# Nanobody substitutions against a YCII-related protein from Bacteroidota

An aspartate at the end of a helix marks this site on a YCII-related domain-containing protein from Bacteroidota. A proline and a tyrosine share its helix, and a glutamine-bearing helix forms another side of the site.

Target sequence: MPHYMLKLVPCRPSFAQDMTDAERAVMMEHIAYWKPYLEDGTMIVFGPVADPAGAYGLGIVAVDSEEQAKQLMADDPASKINTYEYYPMRAVTKG

Starting nanobody (VHH): QVQLQESGGGLVQAGGSLRLSCAASGNILSLRLVGWYRQAPGKEREFVAAILTGGSAFYADSVKGRFTISRDNAKNTVYLQMNSLKPEDTAVYYCASGTRKYWGQGTQVTVSS

A model of the two together, with the target as the first chain:
């Protein structure tokens, strides 16, 4: 099963500290978007990474193709305000 | 929790067509990504096709142009239309929700030459 690491890069370095109310609402929709995928195992884990060089969002998806990963990112409300990067990943999982 | 049931398998001549159905019941909120997979005797299970809630469809290269996946959200059902069938398509076909967390029992497709 192919895996992809998804990296959601903020539109500005201070995003986590100074989100507007509108941006915060989008990020709430972003969390709600991924929760059903977390339940069905498509999303393995997601959340913010407190990197001292700049916080970013991380997600790990198990999908059958790169095309599926791309469409899942495109459908995420957060892609309207923040930018996804992604990398193929050879994952070792519990099962 | 989602319960999945496949139907529509059978014996068909090469060049023929079959339509598989995957009916879902239970908690349908988990039906955001539904896929078809197949397993031939002595082989590993392989990806065939998948569809998202919004209708975006994805196919293995070996079936592109011959198979079509679709969904009817009102009936909670996903379909796999299989045209121009080949003996190499002989397998048990499974539907699954998400990345293989919820599986059906499988339906046998046999393509004779």
């Amino acid at each position: 099963m192919p895996h992809y690491m998804l990296k959601l890069v903020p539109c500005r370095p201070s995003f986590a500290q100074d989100m507007t109310d509108a941006e915060r609402a989008v990020m709430m929709e972003h969390i709600a978007y991924w929760k059903p995928y977390l339940e069905d195992g498509t999303m393995i884990v997601f959340g913010p990474v407190a990197d001292p060089a700049g916080a970013y969002g991380l997600g790990i998806v198990a999908v059958d193709s790169e095309e599926q990963a791309k469409q899942l990112m495109a459908d995420d409300p957060a892609s309207k305000i923040n930018t996804y990067e992604y990398y193929p990943m050879r994952a070792v999982t519990k099962g | 929790q989602v319960q999945l049931q496949e139907s529509g398998g059978g014996l068909v001549q090469a060049g023929g067509s079959l339509r598989l159905s995957c009916a879902a019941s239970g908690n349908i909120l988990s039906l955001r990504l539904v896929g078809w997979y197949r397993q031939a005797p002595g082989k590993e299970r392989e990806f065939v096709a998948a569809i998202l809630t919004g209708g975006s469809a994805f196919y293995a290269d070996s079936v592109k142009g011959r198979f079509t996946i679709s969904r009817d959200n009102a009936k909670n059902t996903v379909y796999l239309q299989m045209n121009s069938l080949k003996p190499e398509d002989t397998a048990v076909y499974y539907c699954a929700s998400g990345t293989r967390k919820y599986w059906g029992q499988g339906t046998q497709v046999t393509v004779s030459s």

All structures and outcomes here come from computation, and none has been measured. Numbering runs sequentially along each chain and follows no antibody scheme. Each step alters the current lead, meaning the best binder so far, and is compared with it.

At the start, CDR1 meets target Pro36 and Tyr37, CDR2 covers target Glu67, Gln68 and Gln71, and CDR3 lies around target Asp40. The binder's framework Tyr37 and Phe47 rest against target Asp64.

## Step 1: Ala50Ser

With Ala50Ser, predicted affinity falls. In CDR2, the alanine only grazes target Gln68, whereas the serine hydrogen-bonds to it. The bond may not repay the cost of taking a hydroxyl out of water in this setting. The starting design remains the lead.

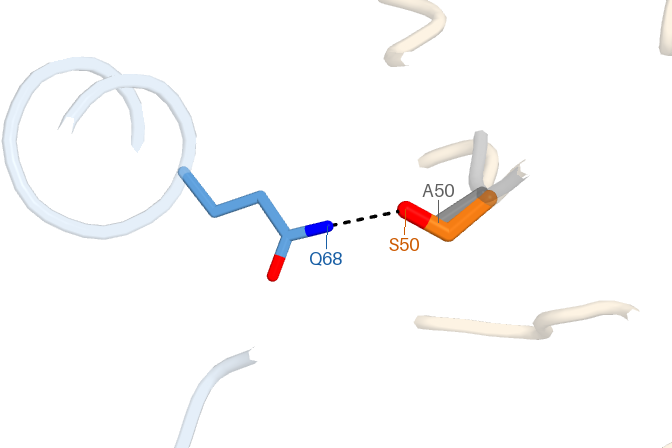
Ala50Ser beside target Gln68, with the old side chain in gray, the new one in orange and target residues in blue. Only one of the repeated predictions is pictured each time, with dashes for its possible hydrogen bonds; the description keeps to bonds found in a majority of the models.

## Step 2: Ser30His + Phe58Ile

Ser30His + Phe58Ile brings a large predicted loss and is dropped. In the lead, CDR1 Ser30 brushes target Glu39 and Asp40, and CDR2 Phe58 lies across target Glu67, Gln68 and Gln71. The variant cannot be placed reliably, so its contacts are unknown. Losing the broad aromatic face is a plausible cause, though the histidine may contribute.

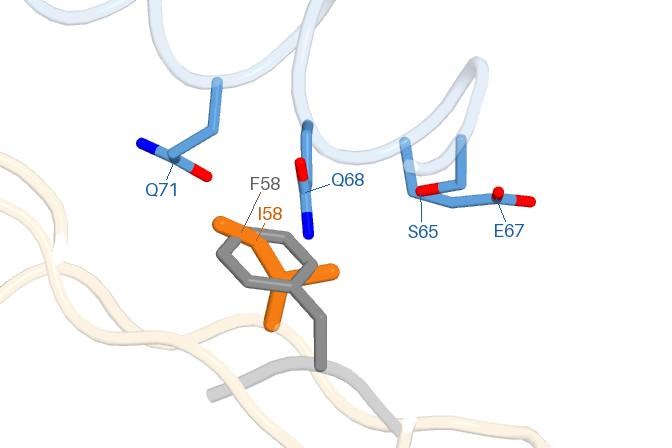
Phe58Ile with target Ser65, Glu67, Gln68 and Gln71.

## Step 3: Leu52Ala + Lys101Asn + Tyr102Leu

Leu52Ala + Lys101Asn + Tyr102Leu is expected to hurt badly. CDR2 Leu52 rests on target Gln71, while CDR3 Lys101 and Tyr102 sit against target Asp40, the lysine also bonding to the target's Glu39 backbone. With all three shortened, no dependable complex emerges, and the blame cannot be divided. The lead stands.

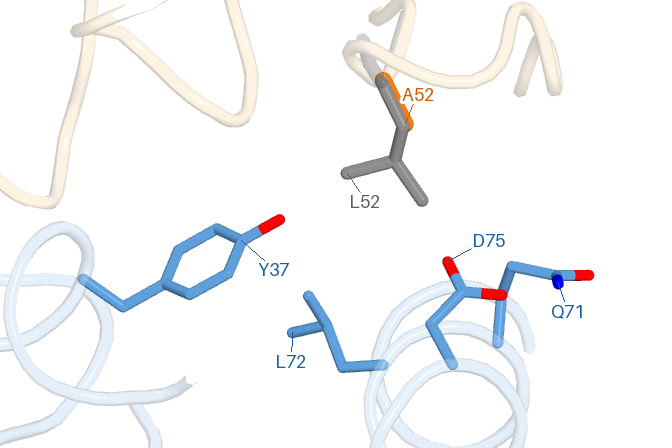
Leu52Ala laid onto the earlier design's pose, with target Tyr37, Gln71, Leu72 and Asp75.

## Step 4: Arg32Ala + Thr99Arg + Lys101Ser

With Arg32Ala + Thr99Arg + Lys101Ser, predicted affinity rises, and this becomes the current lead. In CDR1, Ala32 keeps the arginine's contact with target Pro36 and Tyr37 and also meets target Asp40, hydrogen-bonding to it through the main chain. In CDR3, Thr99 touches target Met1 and Ala62 and bonds to the Gly41 backbone, whereas Arg99 lies along target Gly41, Ile44 and Ala62. Ser101 gives up the lysine's contacts.

Elsewhere, the binder's Leu33 and Thr53 gain backbone hydrogen bonds to target Asp40 and Tyr37, respectively, and binder Leu52 reaches target Leu72. The loops seem to settle closer, but no single substitution can take the credit.

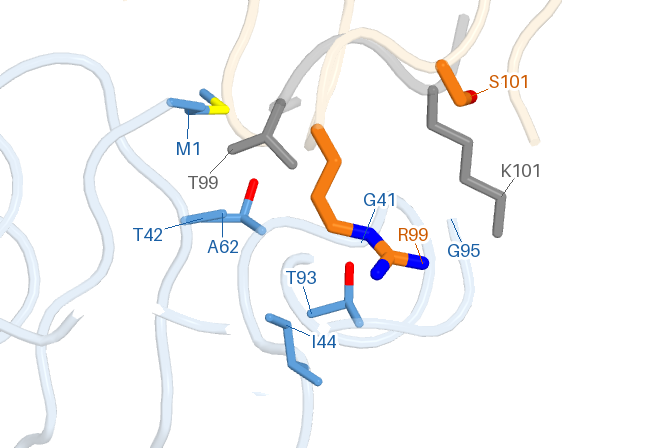
Thr99Arg and Lys101Ser, with target residues including Met1, Gly41, Ile44 and Ala62.

## Step 5: Ala32Gly

Ala32Gly is predicted to impair binding severely, so the alanine stays. The substitution removes the methyl group from a residue lying against target Pro36, Tyr37 and Asp40, and the bound arrangement becomes uncertain. Glycine could still make the backbone hydrogen bond, so lost packing or a looser CDR1 is the likelier cause.

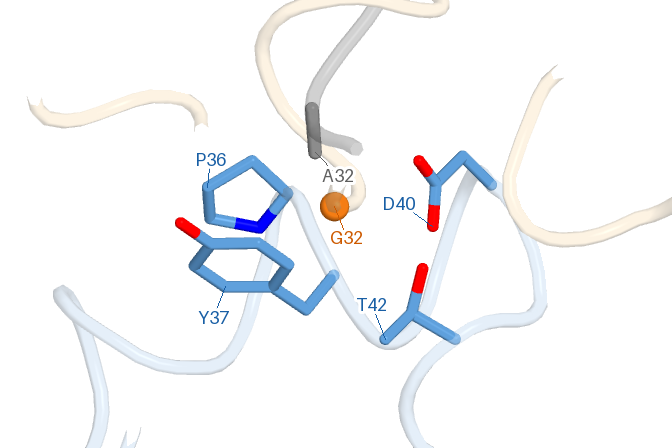
Ala32Gly laid onto the earlier design's pose, with target Pro36, Tyr37, Asp40 and Thr42.

## Step 6: Phe58Lys

Phe58Lys gives a large predicted loss and is discarded. Lysine might seem a match for target Glu67, yet the variant has no trustworthy placement. As the only change here, it suggests that the helix surface at target Glu67, Gln68 and Gln71 suits a flat ring better than a flexible charged chain.

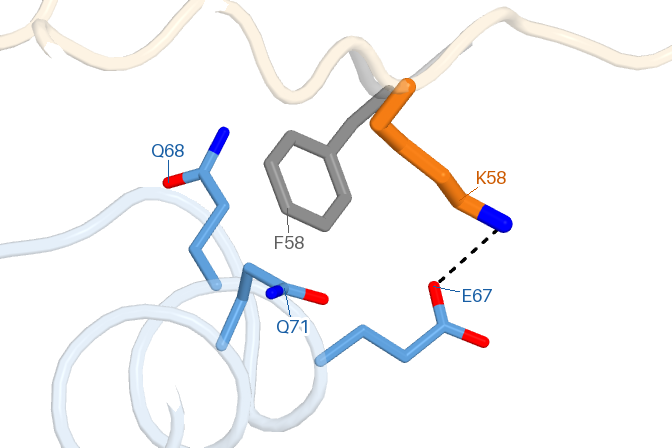
Phe58Lys with target Glu67, Gln68 and Gln71.

## Step 7: Leu31Ser + Gly98Arg + Arg99Lys

With Leu31Ser + Gly98Arg + Arg99Lys, predicted affinity falls steeply, and the lead is unchanged. CDR1 position 31 skims target Asp40 either way. Arg98 settles against target Gly41, Thr42 and Ala62, making more contact than the glycine, but Lys99 leaves the Ile44 patch and only grazes target Glu39 and Asp40. Binder Leu33 loses target Thr42, and binder Thr53 loses its bonds to target Tyr37. Shifting the arginine along CDR3 may unseat the other loops.

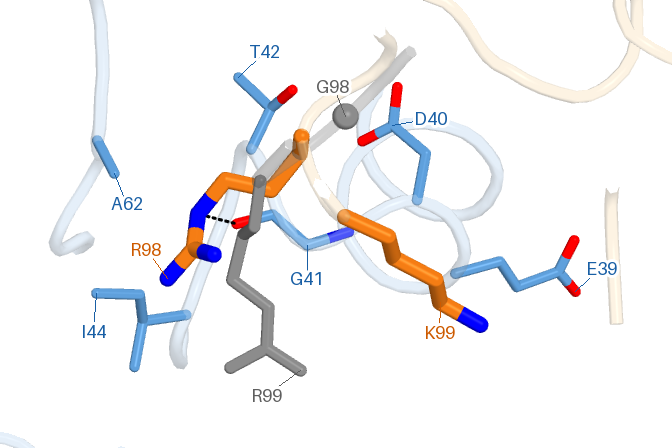
Arg99Lys and Gly98Arg, with the old binder laid onto the new pose, near target Asp40, Gly41, Thr42, Ile44 and Ala62.

## Step 8: Ser56Gly

Ser56Gly leaves predicted affinity about the same. The CDR2 serine's contact with target Gln71 disappears, while binder Gly98 gains a backbone hydrogen bond to target Asp40. Either the serine contributes little or the changes offset each other. The lead keeps Ser56.

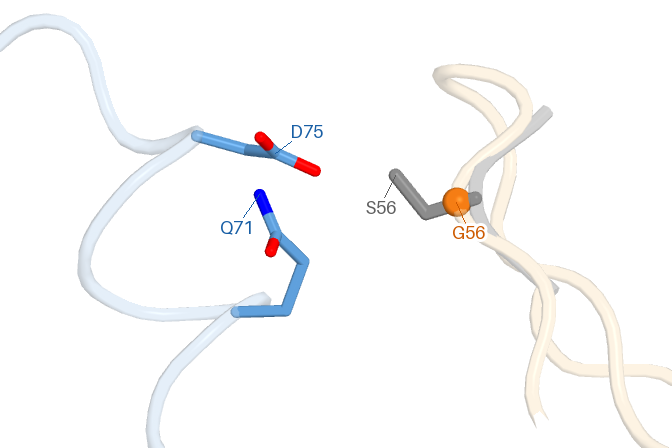
Ser56Gly with target Gln71 and Asp75.

## Step 9: Gly98Leu

Gly98Leu is expected to hurt greatly and is not kept. The glycine makes only glancing contact with target Met1, Asp40, Gly41 and Thr42, and the leucine variant yields no reliable complex. Light contact need not mean spare room: CDR3 may depend on glycine's small size or backbone freedom here.

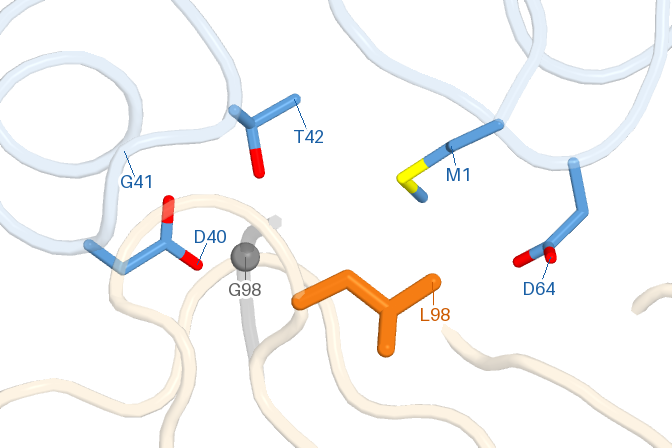
Gly98Leu laid onto the earlier design's pose, with target Met1, Asp40, Gly41, Thr42 and Asp64.

## Step 10: Leu52Asn + Arg100His

Leu52Asn + Arg100His produces a large predicted loss, leaving the lead as it is. Leu52 sits against target Gln71 and Leu72, while CDR3 Arg100 touches target Met1 and forms a salt bridge with target Asp64. The variant's placement is unresolved. Either the polar asparagine at a nonpolar contact or the shorter, mostly neutral histidine could be responsible.

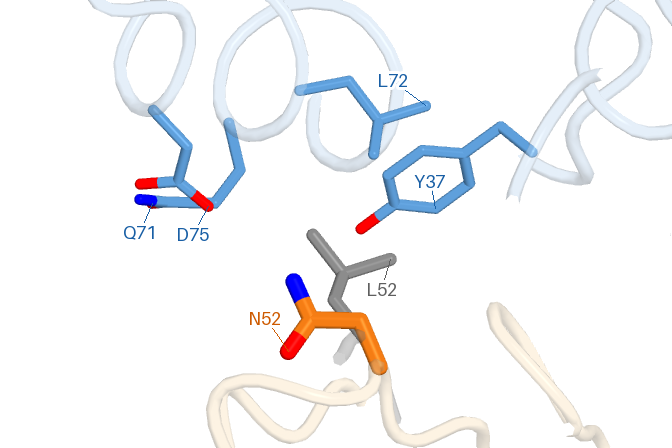
Leu52Asn with target Tyr37, Gln71, Leu72 and Asp75.

## Step 11: Ala50Ser + Thr53Leu

Ala50Ser + Thr53Leu is predicted to improve binding, and both substitutions join the lead. In CDR2, Leu53 gives up threonine's side-chain hydrogen bond to target Tyr37, keeps the backbone one, and extends its packing from Tyr37 to target Pro36. Ser50 again bonds to target Gln68. Since the serine alone is a predicted loss in step 1, the leucine's nonpolar cover is a tempting explanation, but the lead has since changed and leucine is not tested alone.

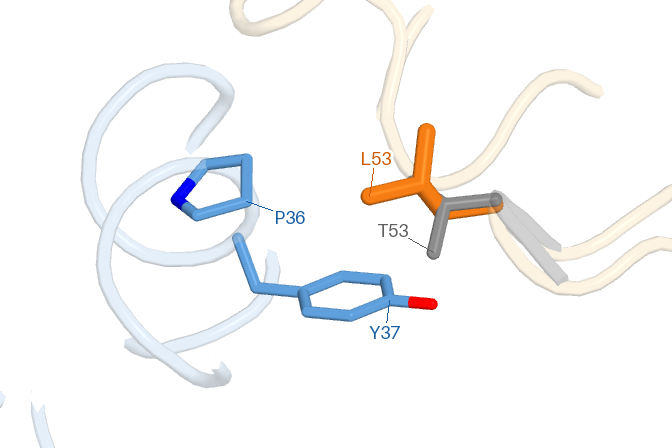
Thr53Leu with target Pro36 and Tyr37.

## Step 12: Leu33Ile

With Leu33Ile, predicted affinity falls, and the leucine is retained. Both CDR1 residues touch target Thr42 and bond to target Asp40 through the backbone. Binder Arg100 gains contact with target Met1, but binder Ser97 loses its hydrogen bond to Asp40. Branching nearer the backbone may disturb the neighboring CDR3.

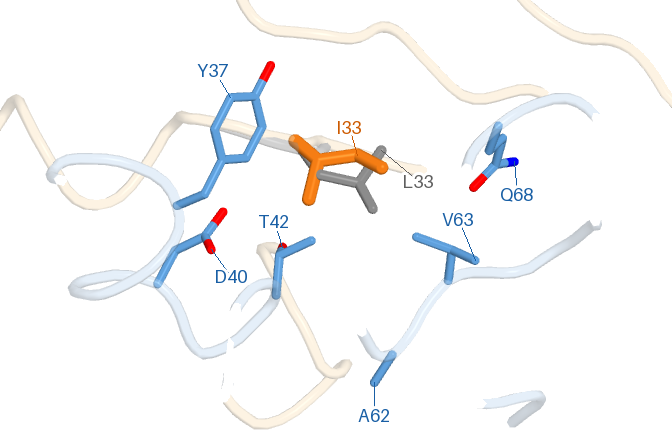
Leu33Ile with target residues including Tyr37, Asp40, Thr42 and Gln68.

## Step 13: Ser56Asn + Ser97Arg + Arg100Gly

Ser56Asn + Ser97Arg + Arg100Gly is predicted to impair binding heavily and is set aside. Asn56 preserves the contact with target Gln71. Arg97 leans on target Asp40 without the serine's hydrogen bond, and Gly100 loses the arginine's faint contact there. Binder Ala32 and Arg99 also lose their backbone bonds with Asp40, and Arg99 leaves target Ile44. Disruption of the network around the aspartate probably outweighs any attraction from the new arginine.

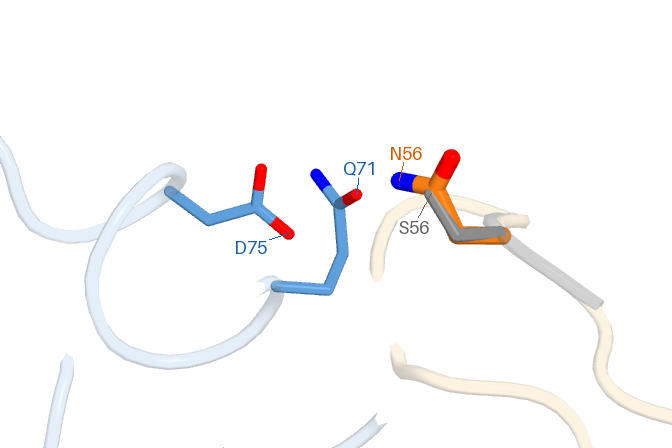
Ser56Asn with target Gln71 and Asp75.

## Step 14: Leu29Ser + Gly98Ala + Arg99Thr

Leu29Ser + Gly98Ala + Arg99Thr brings a steep predicted loss, so the lead holds. CDR1 Ser29 loses the leucine's light touch on target Pro36 and Glu39, and position 98 remains in marginal contact. Thr99 retains only target Gly41, giving up target Ile44 and Ala62 and hydrogen bonds with Asp40 and Thr93. Binder Leu53 also loses packing against target Tyr37, and binder Ser97 its bond to Asp40. Shorter reach at position 99 is one possible cause.

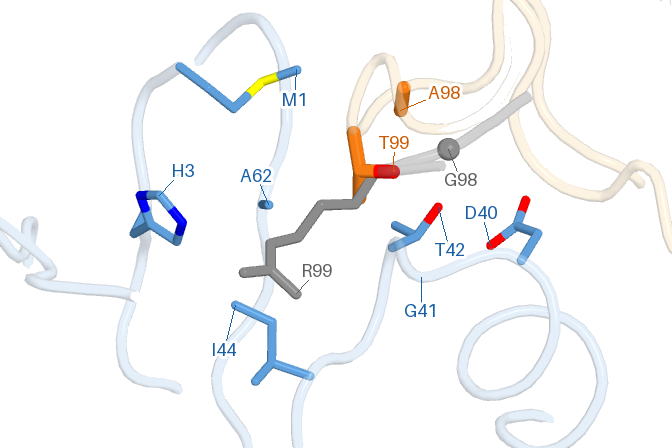
Arg99Thr and Gly98Ala with target residues including Asp40, Gly41, Ile44 and Ala62.

## Step 15: Asn27Tyr + Leu31Tyr + Ala32Val

Asn27Tyr + Leu31Tyr + Ala32Val is expected to hurt severely and is dropped. In the lead, Asn27 has no lasting contact, Leu31 brushes target Asp40, and Ala32 fits against target Pro36 and Tyr37 while bonding to Asp40. The variant cannot be positioned with confidence. Added bulk may crowd CDR1 off the helix, though which substitution matters is unknown.

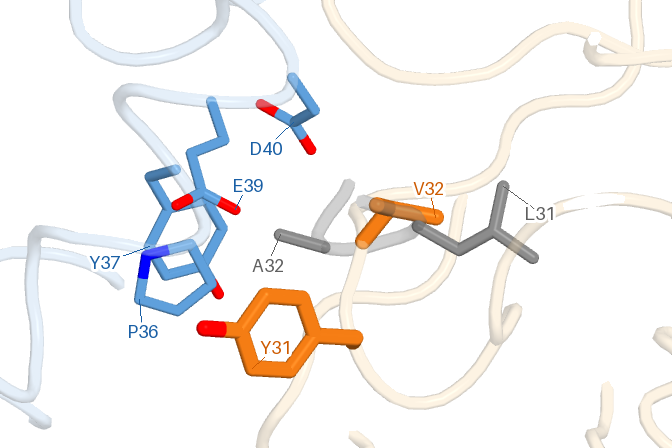
Ala32Val and Leu31Tyr with target Pro36, Tyr37, Glu39 and Asp40.

## Step 16: Asn27Leu + Leu33Thr + Ser50Glu

With Asn27Leu + Leu33Thr + Ser50Glu, predicted affinity falls sharply, and nothing is carried forward. Position 27 still makes no stable contact. Thr33 exchanges packing for side-chain hydrogen bonds to target Asp40 and Thr42, while binder Ala32 loses its hold on target Pro36, Tyr37 and Asp40. Glu50 replaces the bond to target Gln68 with a negative charge near target Asp64. Repulsion and a displaced CDR1 may both contribute.

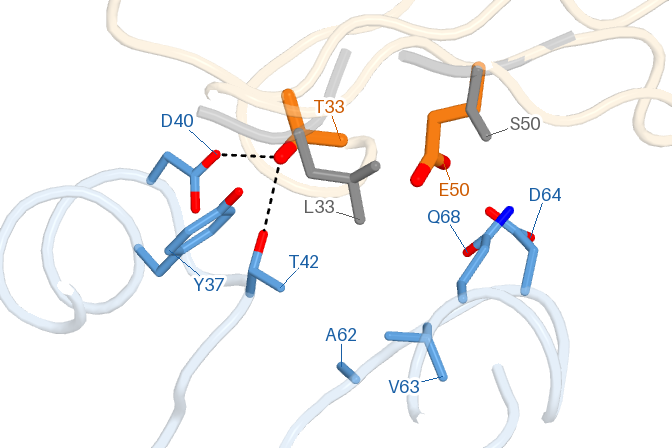
Leu33Thr and Ser50Glu with target residues including Asp40, Thr42, Asp64 and Gln68.

## Step 17: Leu33Tyr

Leu33Tyr gives a predicted gain and enters the lead. Tyrosine keeps the leucine's contact with target Thr42 and its backbone bond to target Asp40. It adds packing against target Tyr37 and Gln68, and hydrogen bonds to Gln68 and to the side chain and backbone of target Asp64. Binder Arg100 also gains a bond to the target's Glu39 backbone. A ring tipped with a hydroxyl appears well suited to bridging the two sides of the site.

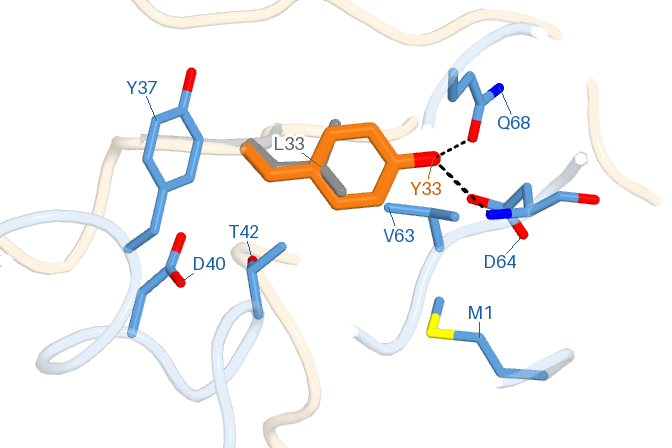
Leu33Tyr with target residues including Tyr37, Asp40, Thr42, Asp64 and Gln68.

## Step 18: Phe58Tyr + Arg99Leu

Phe58Tyr + Arg99Leu is expected to hurt and is not adopted. Tyr58 keeps the ring's contacts and adds a hydrogen bond to target Gln71. Leu99 matches the arginine's contacts with target Asp40, Gly41, Ile44 and Ala62. Binder Arg100 loses its bond to the target's Glu39 backbone, but otherwise the contacts do not explain the result.

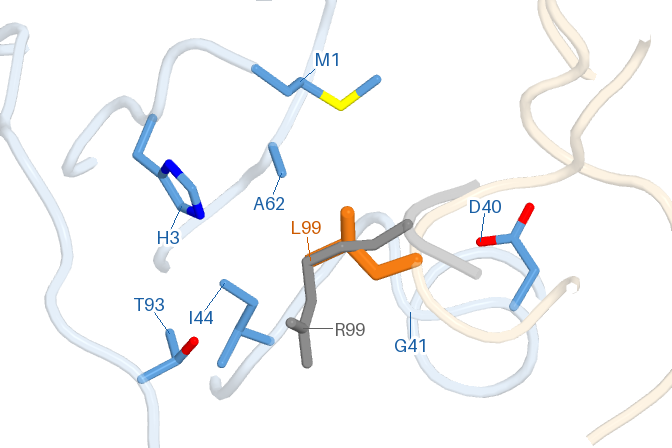
Arg99Leu with target residues including Asp40, Gly41, Ile44, Ala62 and Thr93.

## Step 19: Ala32Arg

Ala32Arg, which restores the starting residue, is a large predicted loss, so Ala32 stays. The alanine lies against target Pro36 and Tyr37, whereas the arginine meets Pro36 and Asp40. Binder Tyr33 loses its packing against target Tyr37, and binder Leu53 against both Pro36 and Tyr37. The long side chain seems to hold its neighbors off the helix.

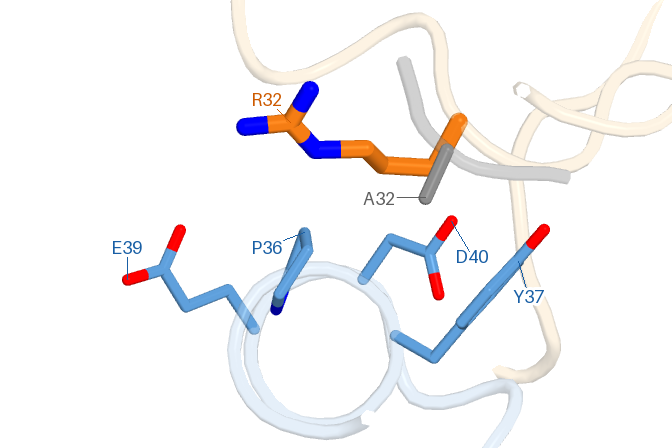
Ala32Arg with target Pro36, Tyr37, Glu39 and Asp40.

## Arg32Ala + Leu33Tyr + Ala50Ser + Thr53Leu + Thr99Arg + Lys101Ser

The best design is the lead from step 17, which also carries the substitutions of steps 4 and 11. Its predicted affinity is far above that of the start, and its interface is modelled with confidence.

Final nanobody: QVQLQESGGGLVQAGGSLRLSCAASGNILSLAYVGWYRQAPGKEREFVASILLGGSAFYADSVKGRFTISRDNAKNTVYLQMNSLKPEDTAVYYCASGRRSYWGQGTQVTVSS

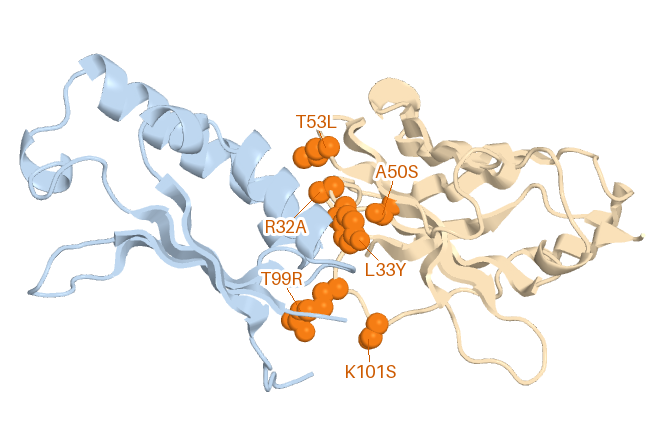
The final complex, with the target in pale blue, the binder in pale orange and side chains that differ from the start as orange spheres.

## What this target wants from a binder

The predictions favor a binder that surrounds target Asp40 with hydrogen bonds, here from Ser97 and the backbones of Tyr33 and Arg99. They also favor nonpolar cover for target Pro36 and Tyr37, supplied by Ala32 and Leu53. Single substitutions give the clearest support to alanine at binder position 32, tyrosine at 33 reaching target Asp64 and Gln68, phenylalanine at 58 across the glutamine-bearing helix, and glycine at 98.

The evidence for binder Leu52 against target Gln71 and Leu72, and for Arg99 along target Gly41, Ile44 and Ala62, comes from combined substitutions and is less certain, as is that for Leu53 and Ser97. Framework Tyr37 and Phe47 meet target Asp64 in both the starting and final designs but are untested, and binder position 56 tolerates glycine.

The predictions disfavor glycine or arginine at binder position 32, isoleucine at 33, loss of the ring at 58, bulk at 98 and, more tentatively, an acidic residue near target Asp64. An added hydrogen bond alone does not ensure a predicted gain: the favored designs add contacts while keeping all three loops seated.